What makes a binder better against an exoribonuclease surface?

The target is Polyadenylate-specific 3'-exoribonuclease AS, from Actinomycetota.

Target sequence: MRVWYDGEFSTTAPEIGLISFGAVAEDGREFYAVSTEFDPATAHPWVKQNVLPQLPPPGDPAWMTRFALRSALLEFLGDTPVLWAWFGAYDHVALCQLWGSMPELPRSIPRLTLDVRQLWEHLGRPALPVQSTGLHHALDDARHVRLKWEALAERAYRLGLSV

Starting binder, the first baseline: QVKFKKAKVKDDPFKDPKVRKKVEKAIKRVKKTGEMAGFVVQSENKEYWVRVFKDENGEVQLYYALIGEIPKQ

Structure prediction before any mutation:
Amino acid sequence: MRVWYDGEFSTTAPEIGLISFGAVAEDGREFYAVSTEFDPATAHPWVKQNVLPQLPPPGDPAWMTRFALRSALLEFLGDTPVLWAWFGAYDHVALCQLWGSMPELPRSIPRLTLDVRQLWEHLGRPALPVQSTGLHHALDDARHVRLKWEALAERAYRLGLSV
Amino acid sequence: QVKFKKAKVKDDPFKDPKVRKKVEKAIKRVKKTGEMAGFVVQSENKEYWVRVFKDENGEVQLYYALIGEIPKQ
């Protein structure tokens, strides 16, 4: 089953700090959680201005500890999903860090995240859907990753390629 | 860790007239539109994340969190 996902992050370098995690599955299920454990003091000024205002209000059930987040995410992902992200290097590292490192990922989670941005490059940079709302919200961004993937999958299919 | 504190909308937990003006503007806007407001303000050497929103009863709520400090010299 395909899953498109996106994270938002608090740190600029050298460490990344997961703020929130958004995912959509091919079957229409959605996942959204915000870590209670990120350090807002390490957020870049741009993150404070553009990411933090989009988080749910205090008391929203989306706020989770990292342990609760990874447990809920593990159940959401199921066994052997096909993972997609847009510019997914940070997203994949953040996914692994929920368990510590890549060797510590549960066996049901693939060690590869496929990159929609890379697919776009290989298909000749066709026009993609534009995201006009919900920018820098992890769930809205994940929904938009799926939309970009769907546009690219149609083009790939017409070219006789599988995605 | 993110630690929000609750304040009454009439109170000024920052004791800072410029910050209070921004918070009151946000309260009025949230009452009118229902759209949640969130912004970062600086008061003295401290940085606060302010959240203003209508709860499920339609009452406007004010929350804030300390998210940064600049040491005094």

The structures here are computed, and so is every verdict on binding, which reflects how a structure prediction model rated the interface; nothing was measured.

Is binding to the target preserved, improved, or reduced following E47→D plus Y63→V in the starting binder?

Prediction: reduced. In the baseline, E47 on strand 3 forms a salt bridge with the target's K48, while Y63 on strand 4 lies against the target's P58. The double mutant gets no confident placement, so its new contacts can't be read. Aspartate keeps the charge but is shorter, and valine gives up an aromatic ring; either change could contribute, and the pair can't be separated. The baseline stays.

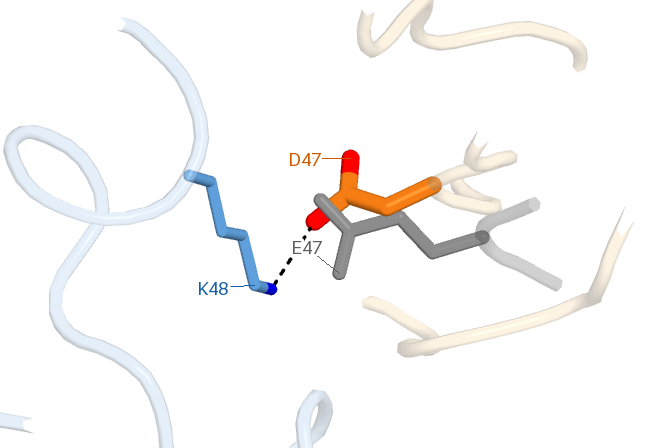
Binder replacement E47→D beside the target's K48, with the old side chain gray, the new one orange and the target residue blue. Here and below, any dashes link polar atoms that lie close in one sampled model; some don't hold up in repeat predictions, and the text doesn't count them.

Does G38→A reduce the binder's affinity for the target?

Prediction: yes, affinity seems to decrease. G38 sits on strand 2 and makes only marginal contact with the target's P53. Alanine adds a single methyl group, yet the model loses confidence in how the mutant docks. One plausible reading is that there is little room here for even a small side chain. G38 stays in the baseline.

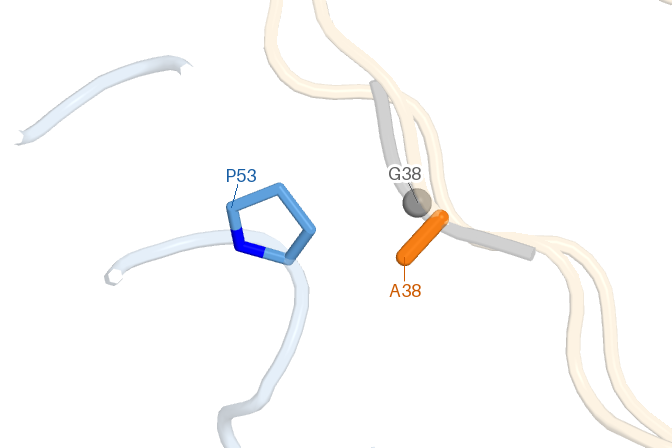
Binder replacement G38→A near the target's P53.

Would swapping the baseline for the E47→Q mutant improve our hit against the target?

Prediction: no, it's a lateral change. Glutamine is about as long as glutamate but uncharged. The strand 3 salt bridge to the target's K48 becomes a hydrogen bond to the same lysine, and the binder's I67 gains a backbone hydrogen bond to K48. Probably a polar side chain of this length is enough to keep K48 engaged, with or without the charge. With no predicted gain, E47 stays.

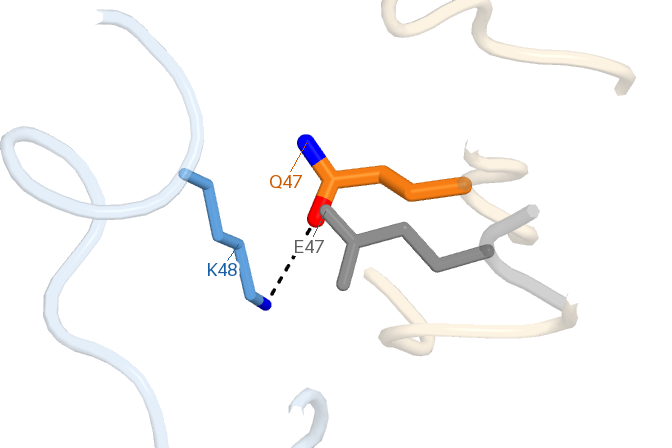
Binder replacement E47→Q beside the target's K48.

Does combining V2→T with F53→Y cost us anything in binding to the target?

Prediction: yes, binding is lost. V2, in a loop near the binder's start, pairs backbone to backbone with the target's T36 and touches F38 and P40. F53, on strand 3, covers the target's P57 and P58. Both replacements add a hydroxyl group to a largely nonpolar setting, which may be the problem, but the mutant has no reliable pose and the two effects can't be told apart. Neither is kept.

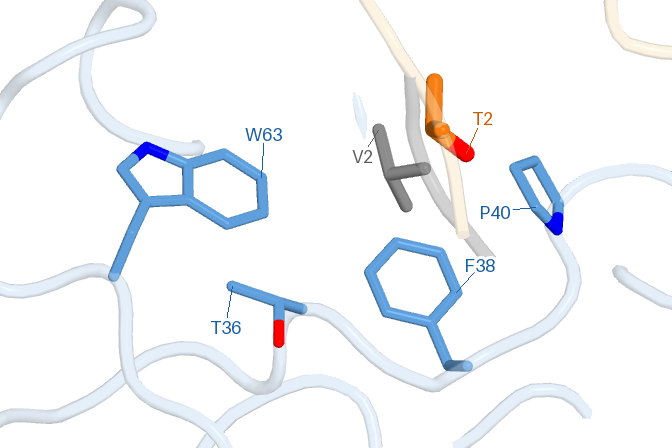
Binder replacement V2→T near the target's T36, F38, P40 and W63.

Is binding to the target preserved, improved, or reduced following F4→I plus A7→I?

Prediction: reduced. F4 is a loop residue whose ring rests against the target's P58 and W63. A7, on strand 1, has no steady contact with the target. Isoleucine at position 4 stays hydrophobic but loses the aromatic ring, a possible reason for the drop, though the bulkier residue at position 7 may share the blame. The model offers no trustworthy pose to decide between them. The baseline is unchanged.

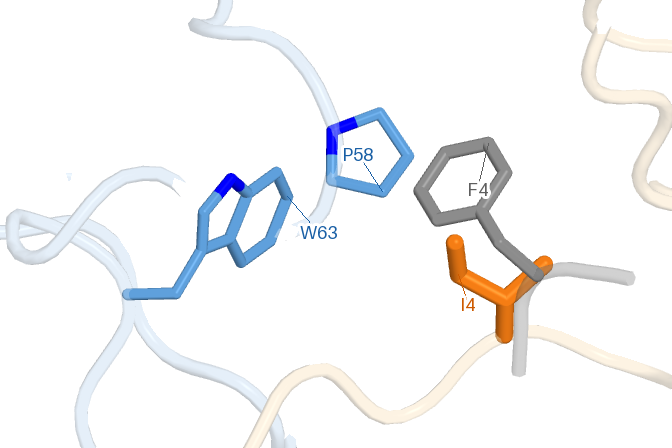
Binder replacement F4→I near the target's P58 and W63.

Does I67→E reduce the binder's affinity for the target?

Prediction: yes, affinity seems to decrease, and by a wide margin. I67, on strand 4, touches the target's P40 and K48 and shares a backbone-to-backbone hydrogen bond with A41. Glutamate might look attractive next to a lysine, but it also puts a charge where a greasy side chain had met P40. That mismatch is a likely cause, although the mutant's contacts can't be read with confidence. I67 stays.

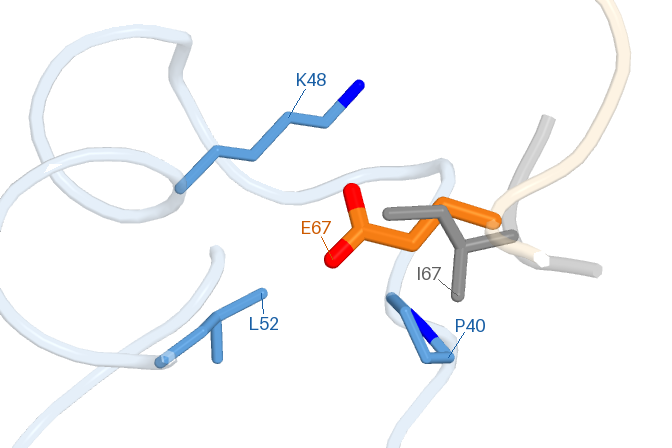
Binder replacement I67→E near the target's P40, K48 and L52.

Would swapping the baseline for the V40→S mutant improve our hit against the target?

Prediction: no, a setback. V40, on strand 2, lies against the target's K48, whose side chain has a long hydrocarbon stretch before its charged end. Serine is smaller and polar, so it probably offers that stretch less hydrophobic cover. The model can't place this mutant confidently, and V40 remains.

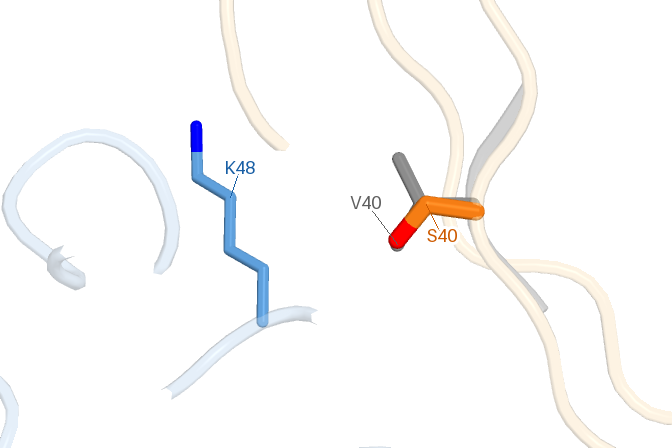
Binder replacement V40→S near the target's K48.

Does combining V2→I with A65→K cost us anything in binding to the target?

Prediction: no, it gains binding. At loop position 2, isoleucine keeps the backbone pairing with the target's T36 and the contacts with F38 and P40, and adds contacts with T36 and W63. K65, on strand 4, only grazes P40, where A65 had no steady contact. Elsewhere, the binder's W49 gains contact with P40, while I67 loses its contact with K48. The larger hydrophobic side chain at position 2 is a reasonable explanation, but the two replacements were not separated. Both I2 and K65 enter the new baseline.

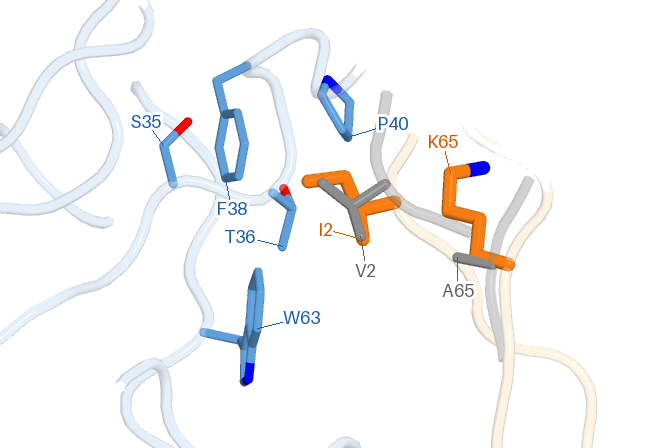
Binder replacements V2→I and A65→K near the target's S35, T36, F38, P40 and W63.

Is binding to the target preserved, improved, or reduced following G38→A in this new baseline?

Prediction: reduced. This time the strand 2 mutant can be placed, and A38 makes a firmer contact with the target's P53 than G38 did. R51 also gains a hydrogen bond to the backbone of L52, and I67 regains K48 but loses its backbone pairing with A41. The added contacts don't explain the drop; crowding at position 38 might. Glycine stays.

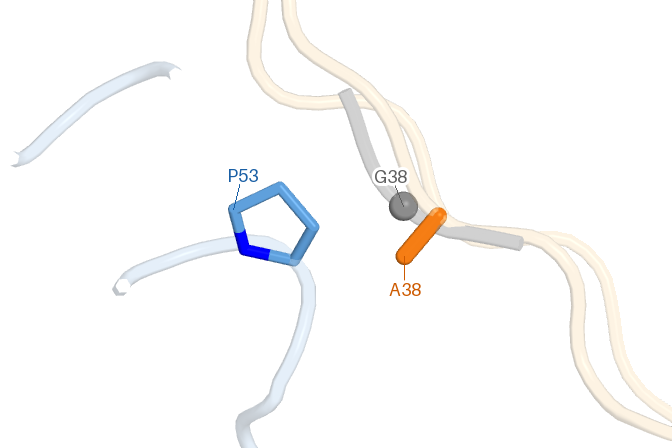
Binder replacement G38→A near the target's P53, in the baseline carrying I2 and K65.

Does F53→E reduce the binder's affinity for the target?

Prediction: yes, affinity seems to decrease sharply. F53, on strand 3, covers the target's P57 and P58. Glutamate swaps an aromatic ring for a negative charge, and these two prolines offer no opposite charge to pair with it, which probably accounts for much of the loss. No dependable pose emerges, and F53 is retained.

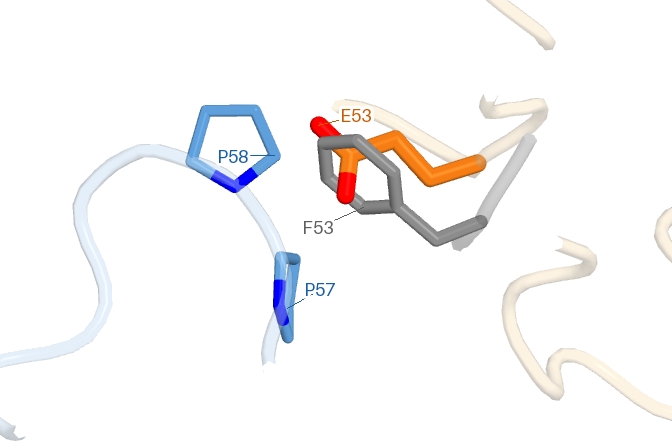
Binder replacement F53→E near the target's P57 and P58.

Would swapping the baseline for the F4→A mutant improve our hit against the target?

Prediction: no, a setback. In the current baseline, loop residue F4 rests against the target's P58; A4 has no steady contact with the target. Nearby, I2 loses its backbone bond with T36 and its contacts with T36 and F38. K65 gains contact with P40, and I67 gains contact and a backbone hydrogen bond with K48, evidently without making up the difference. Alanine is probably too small to replace the ring. F4 stays.

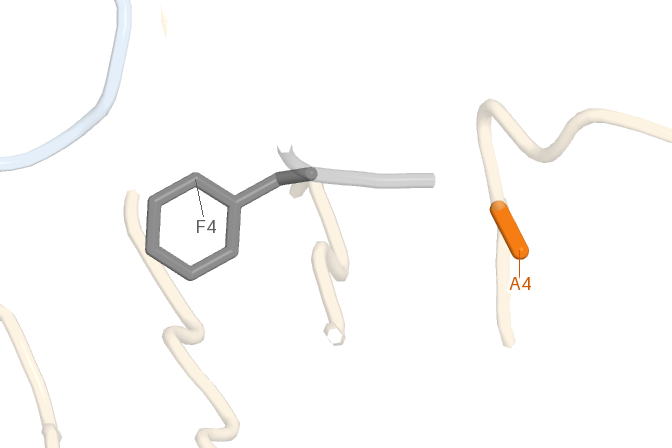
Binder replacement F4→A, with the old binder laid onto the new pose; no target residue lies close enough to be drawn.

Does M36→P cost us anything in binding to the target?

Prediction: no, it gains binding. M36 sits in a loop against the target's P56 and P57. P36 keeps P57 but gives up P56, while I67 gains contact with K48 and loses its backbone pairing with A41. This mixed exchange doesn't clearly explain the gain. Proline's rigidity may suit the loop, but that is only a guess. P36 joins I2 and K65 in the baseline.

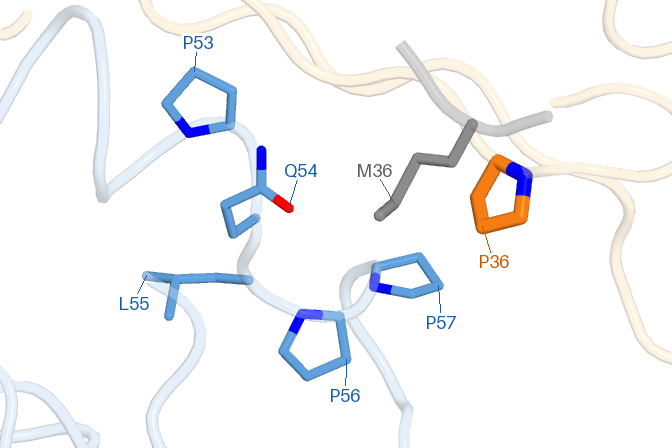
Binder replacement M36→P near the target's P53, Q54, L55, P56 and P57.

Is binding to the target preserved, improved, or reduced following F4→R?

Prediction: reduced, and heavily. Arginine is long enough to reach out, yet R4 finds no steady partner where F4 had met the target's P58. I2 again loses its backbone bond with T36 and its contacts with T36 and F38, and a new contact between W49 and W63 doesn't compensate. A positive charge is likely a poor substitute for a ring against proline. F4 is kept.

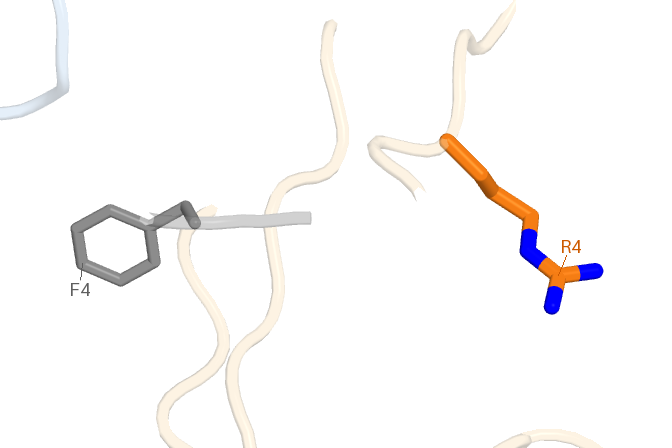
Binder replacement F4→R, with the old binder laid onto the new pose; no target residue lies close enough to be drawn.

Does I67→P reduce the binder's affinity for the target?

Prediction: yes, affinity seems to decrease by a large margin. In this baseline, the strand 4 residue I67 touches the target's P40 and K48, and its backbone hydrogen-bonds to K48. Proline is hydrophobic too, but it fits poorly into strands and restricts backbone hydrogen bonding, a likely reason for the loss. The mutant's pose is too uncertain to confirm it. I67 stays.

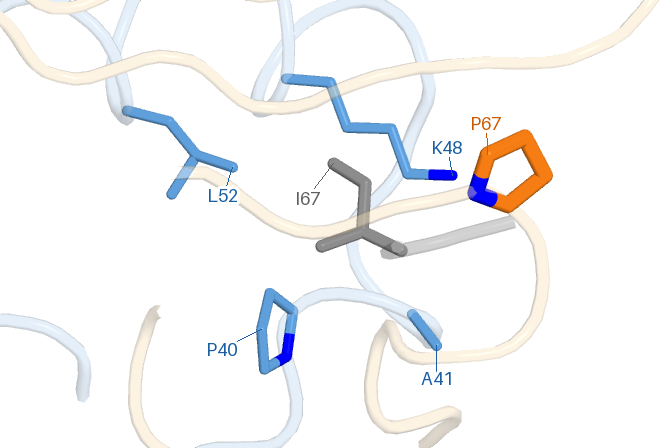
Binder replacement I67→P laid onto the earlier design's pose, near the target's P40, A41, K48 and L52.

Would swapping the baseline for the R51→F mutant improve our hit against the target?

Prediction: yes, an improvement. R51, on strand 3, hydrogen-bonds to the backbone of the target's L55 and P56 and touches P58. F51 gives up those hydrogen bonds but lies against L55, P56, P57 and P58. W49 also gains contact with W63 and a hydrogen bond to the backbone of L52. An aromatic ring probably suits this proline-rich stretch better than a charged chain. F51 is carried forward.

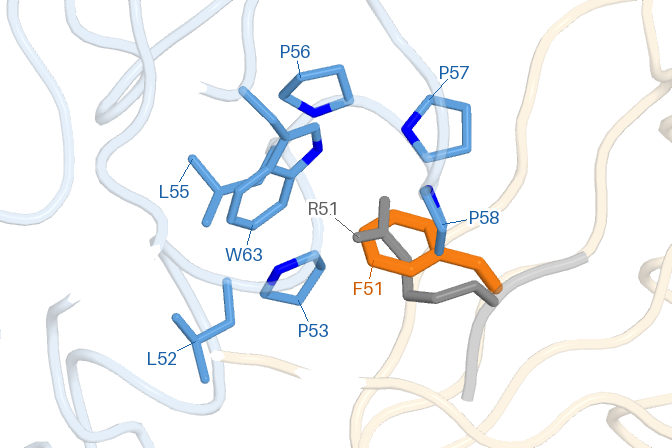
Binder replacement R51→F near the target's L52, P53, L55, P56, P57, P58 and W63.

Does F51→A cost us anything in binding to the target?

Prediction: yes, binding is lost. A51 still touches the target's P58 but no longer reaches L55, P56 or P57. Alanine is nonpolar too, so the missing size and ring are the likely cause. F51 stays in the baseline.

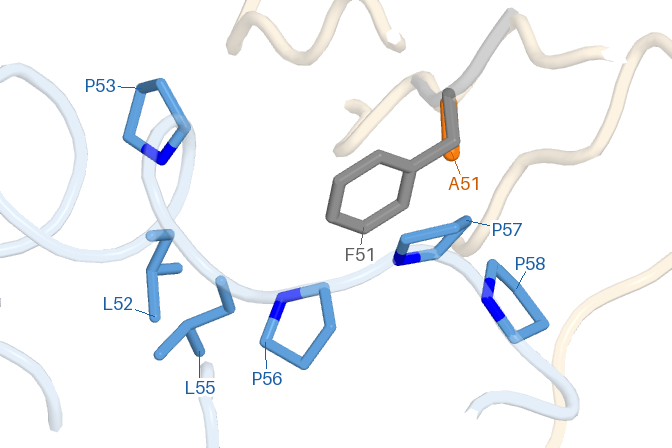
Binder replacement F51→A near the target's L52, P53, L55, P56, P57 and P58.

Is binding to the target preserved, improved, or reduced following G38→M?

Prediction: reduced, by a large margin. On strand 2, M38 gains contact with the target's P53, but I2 loses W63 and F51 loses L55. A long side chain here probably disturbs neighboring contacts that matter more. G38 remains.

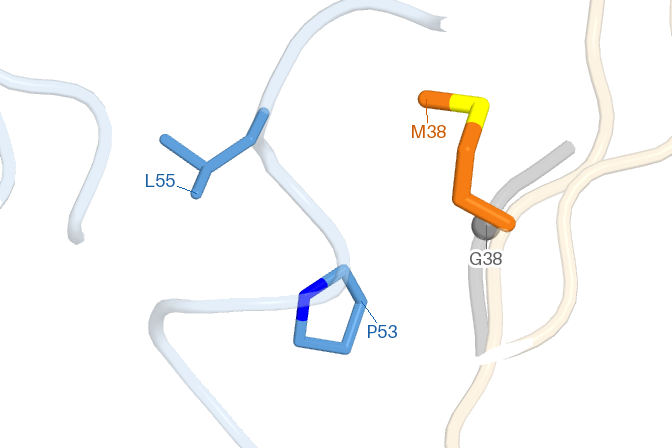
Binder replacement G38→M near the target's P53 and L55.

The overall best is therefore the baseline with V2→I, M36→P, R51→F and A65→K, predicted to bind far better than the starting binder.

Final binder: QIKFKKAKVKDDPFKDPKVRKKVEKAIKRVKKTGEPAGFVVQSENKEYWVFVFKDENGEVQLYYKLIGEIPKQ

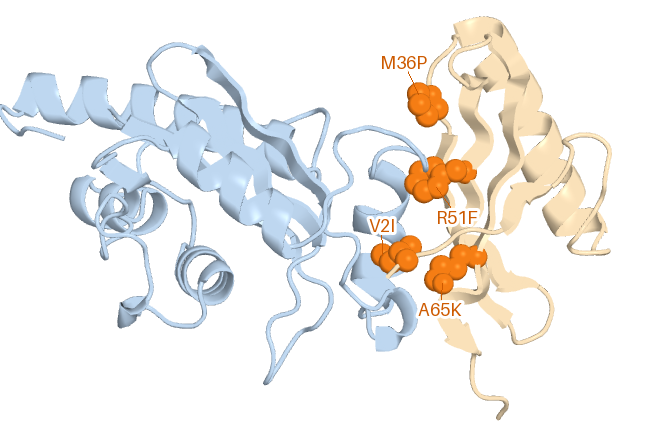
The whole final complex, with the target pale blue, the binder pale orange and the side chains that differ from the start shown as orange spheres.

What does this target seem to want from a binder? Above all, the predictions favor hydrophobic cover for its run of prolines, P56 to P58. Binder positions 4 and 51 do best with phenylalanine: alanine is worse at both, and arginine is worse than phenylalanine at both. F53 also belongs here; glutamate is strongly disfavored, while the case against tyrosine is clouded by V2→T. Around the target's P40 and K48, keep isoleucine at 67 and valine at 40, and avoid glutamate or proline at 67 and serine at 40. At position 2, isoleucine looks promising, though it was tried only together with A65→K. Position 47 needs a polar partner for K48, and glutamate and glutamine look equivalent; aspartate was tried only alongside Y63→V, so its verdict is open. Leave position 38 as glycine, since alanine and methionine both lose ground even when they touch more of the target. Proline at 36 is favored, for reasons the contacts leave unclear.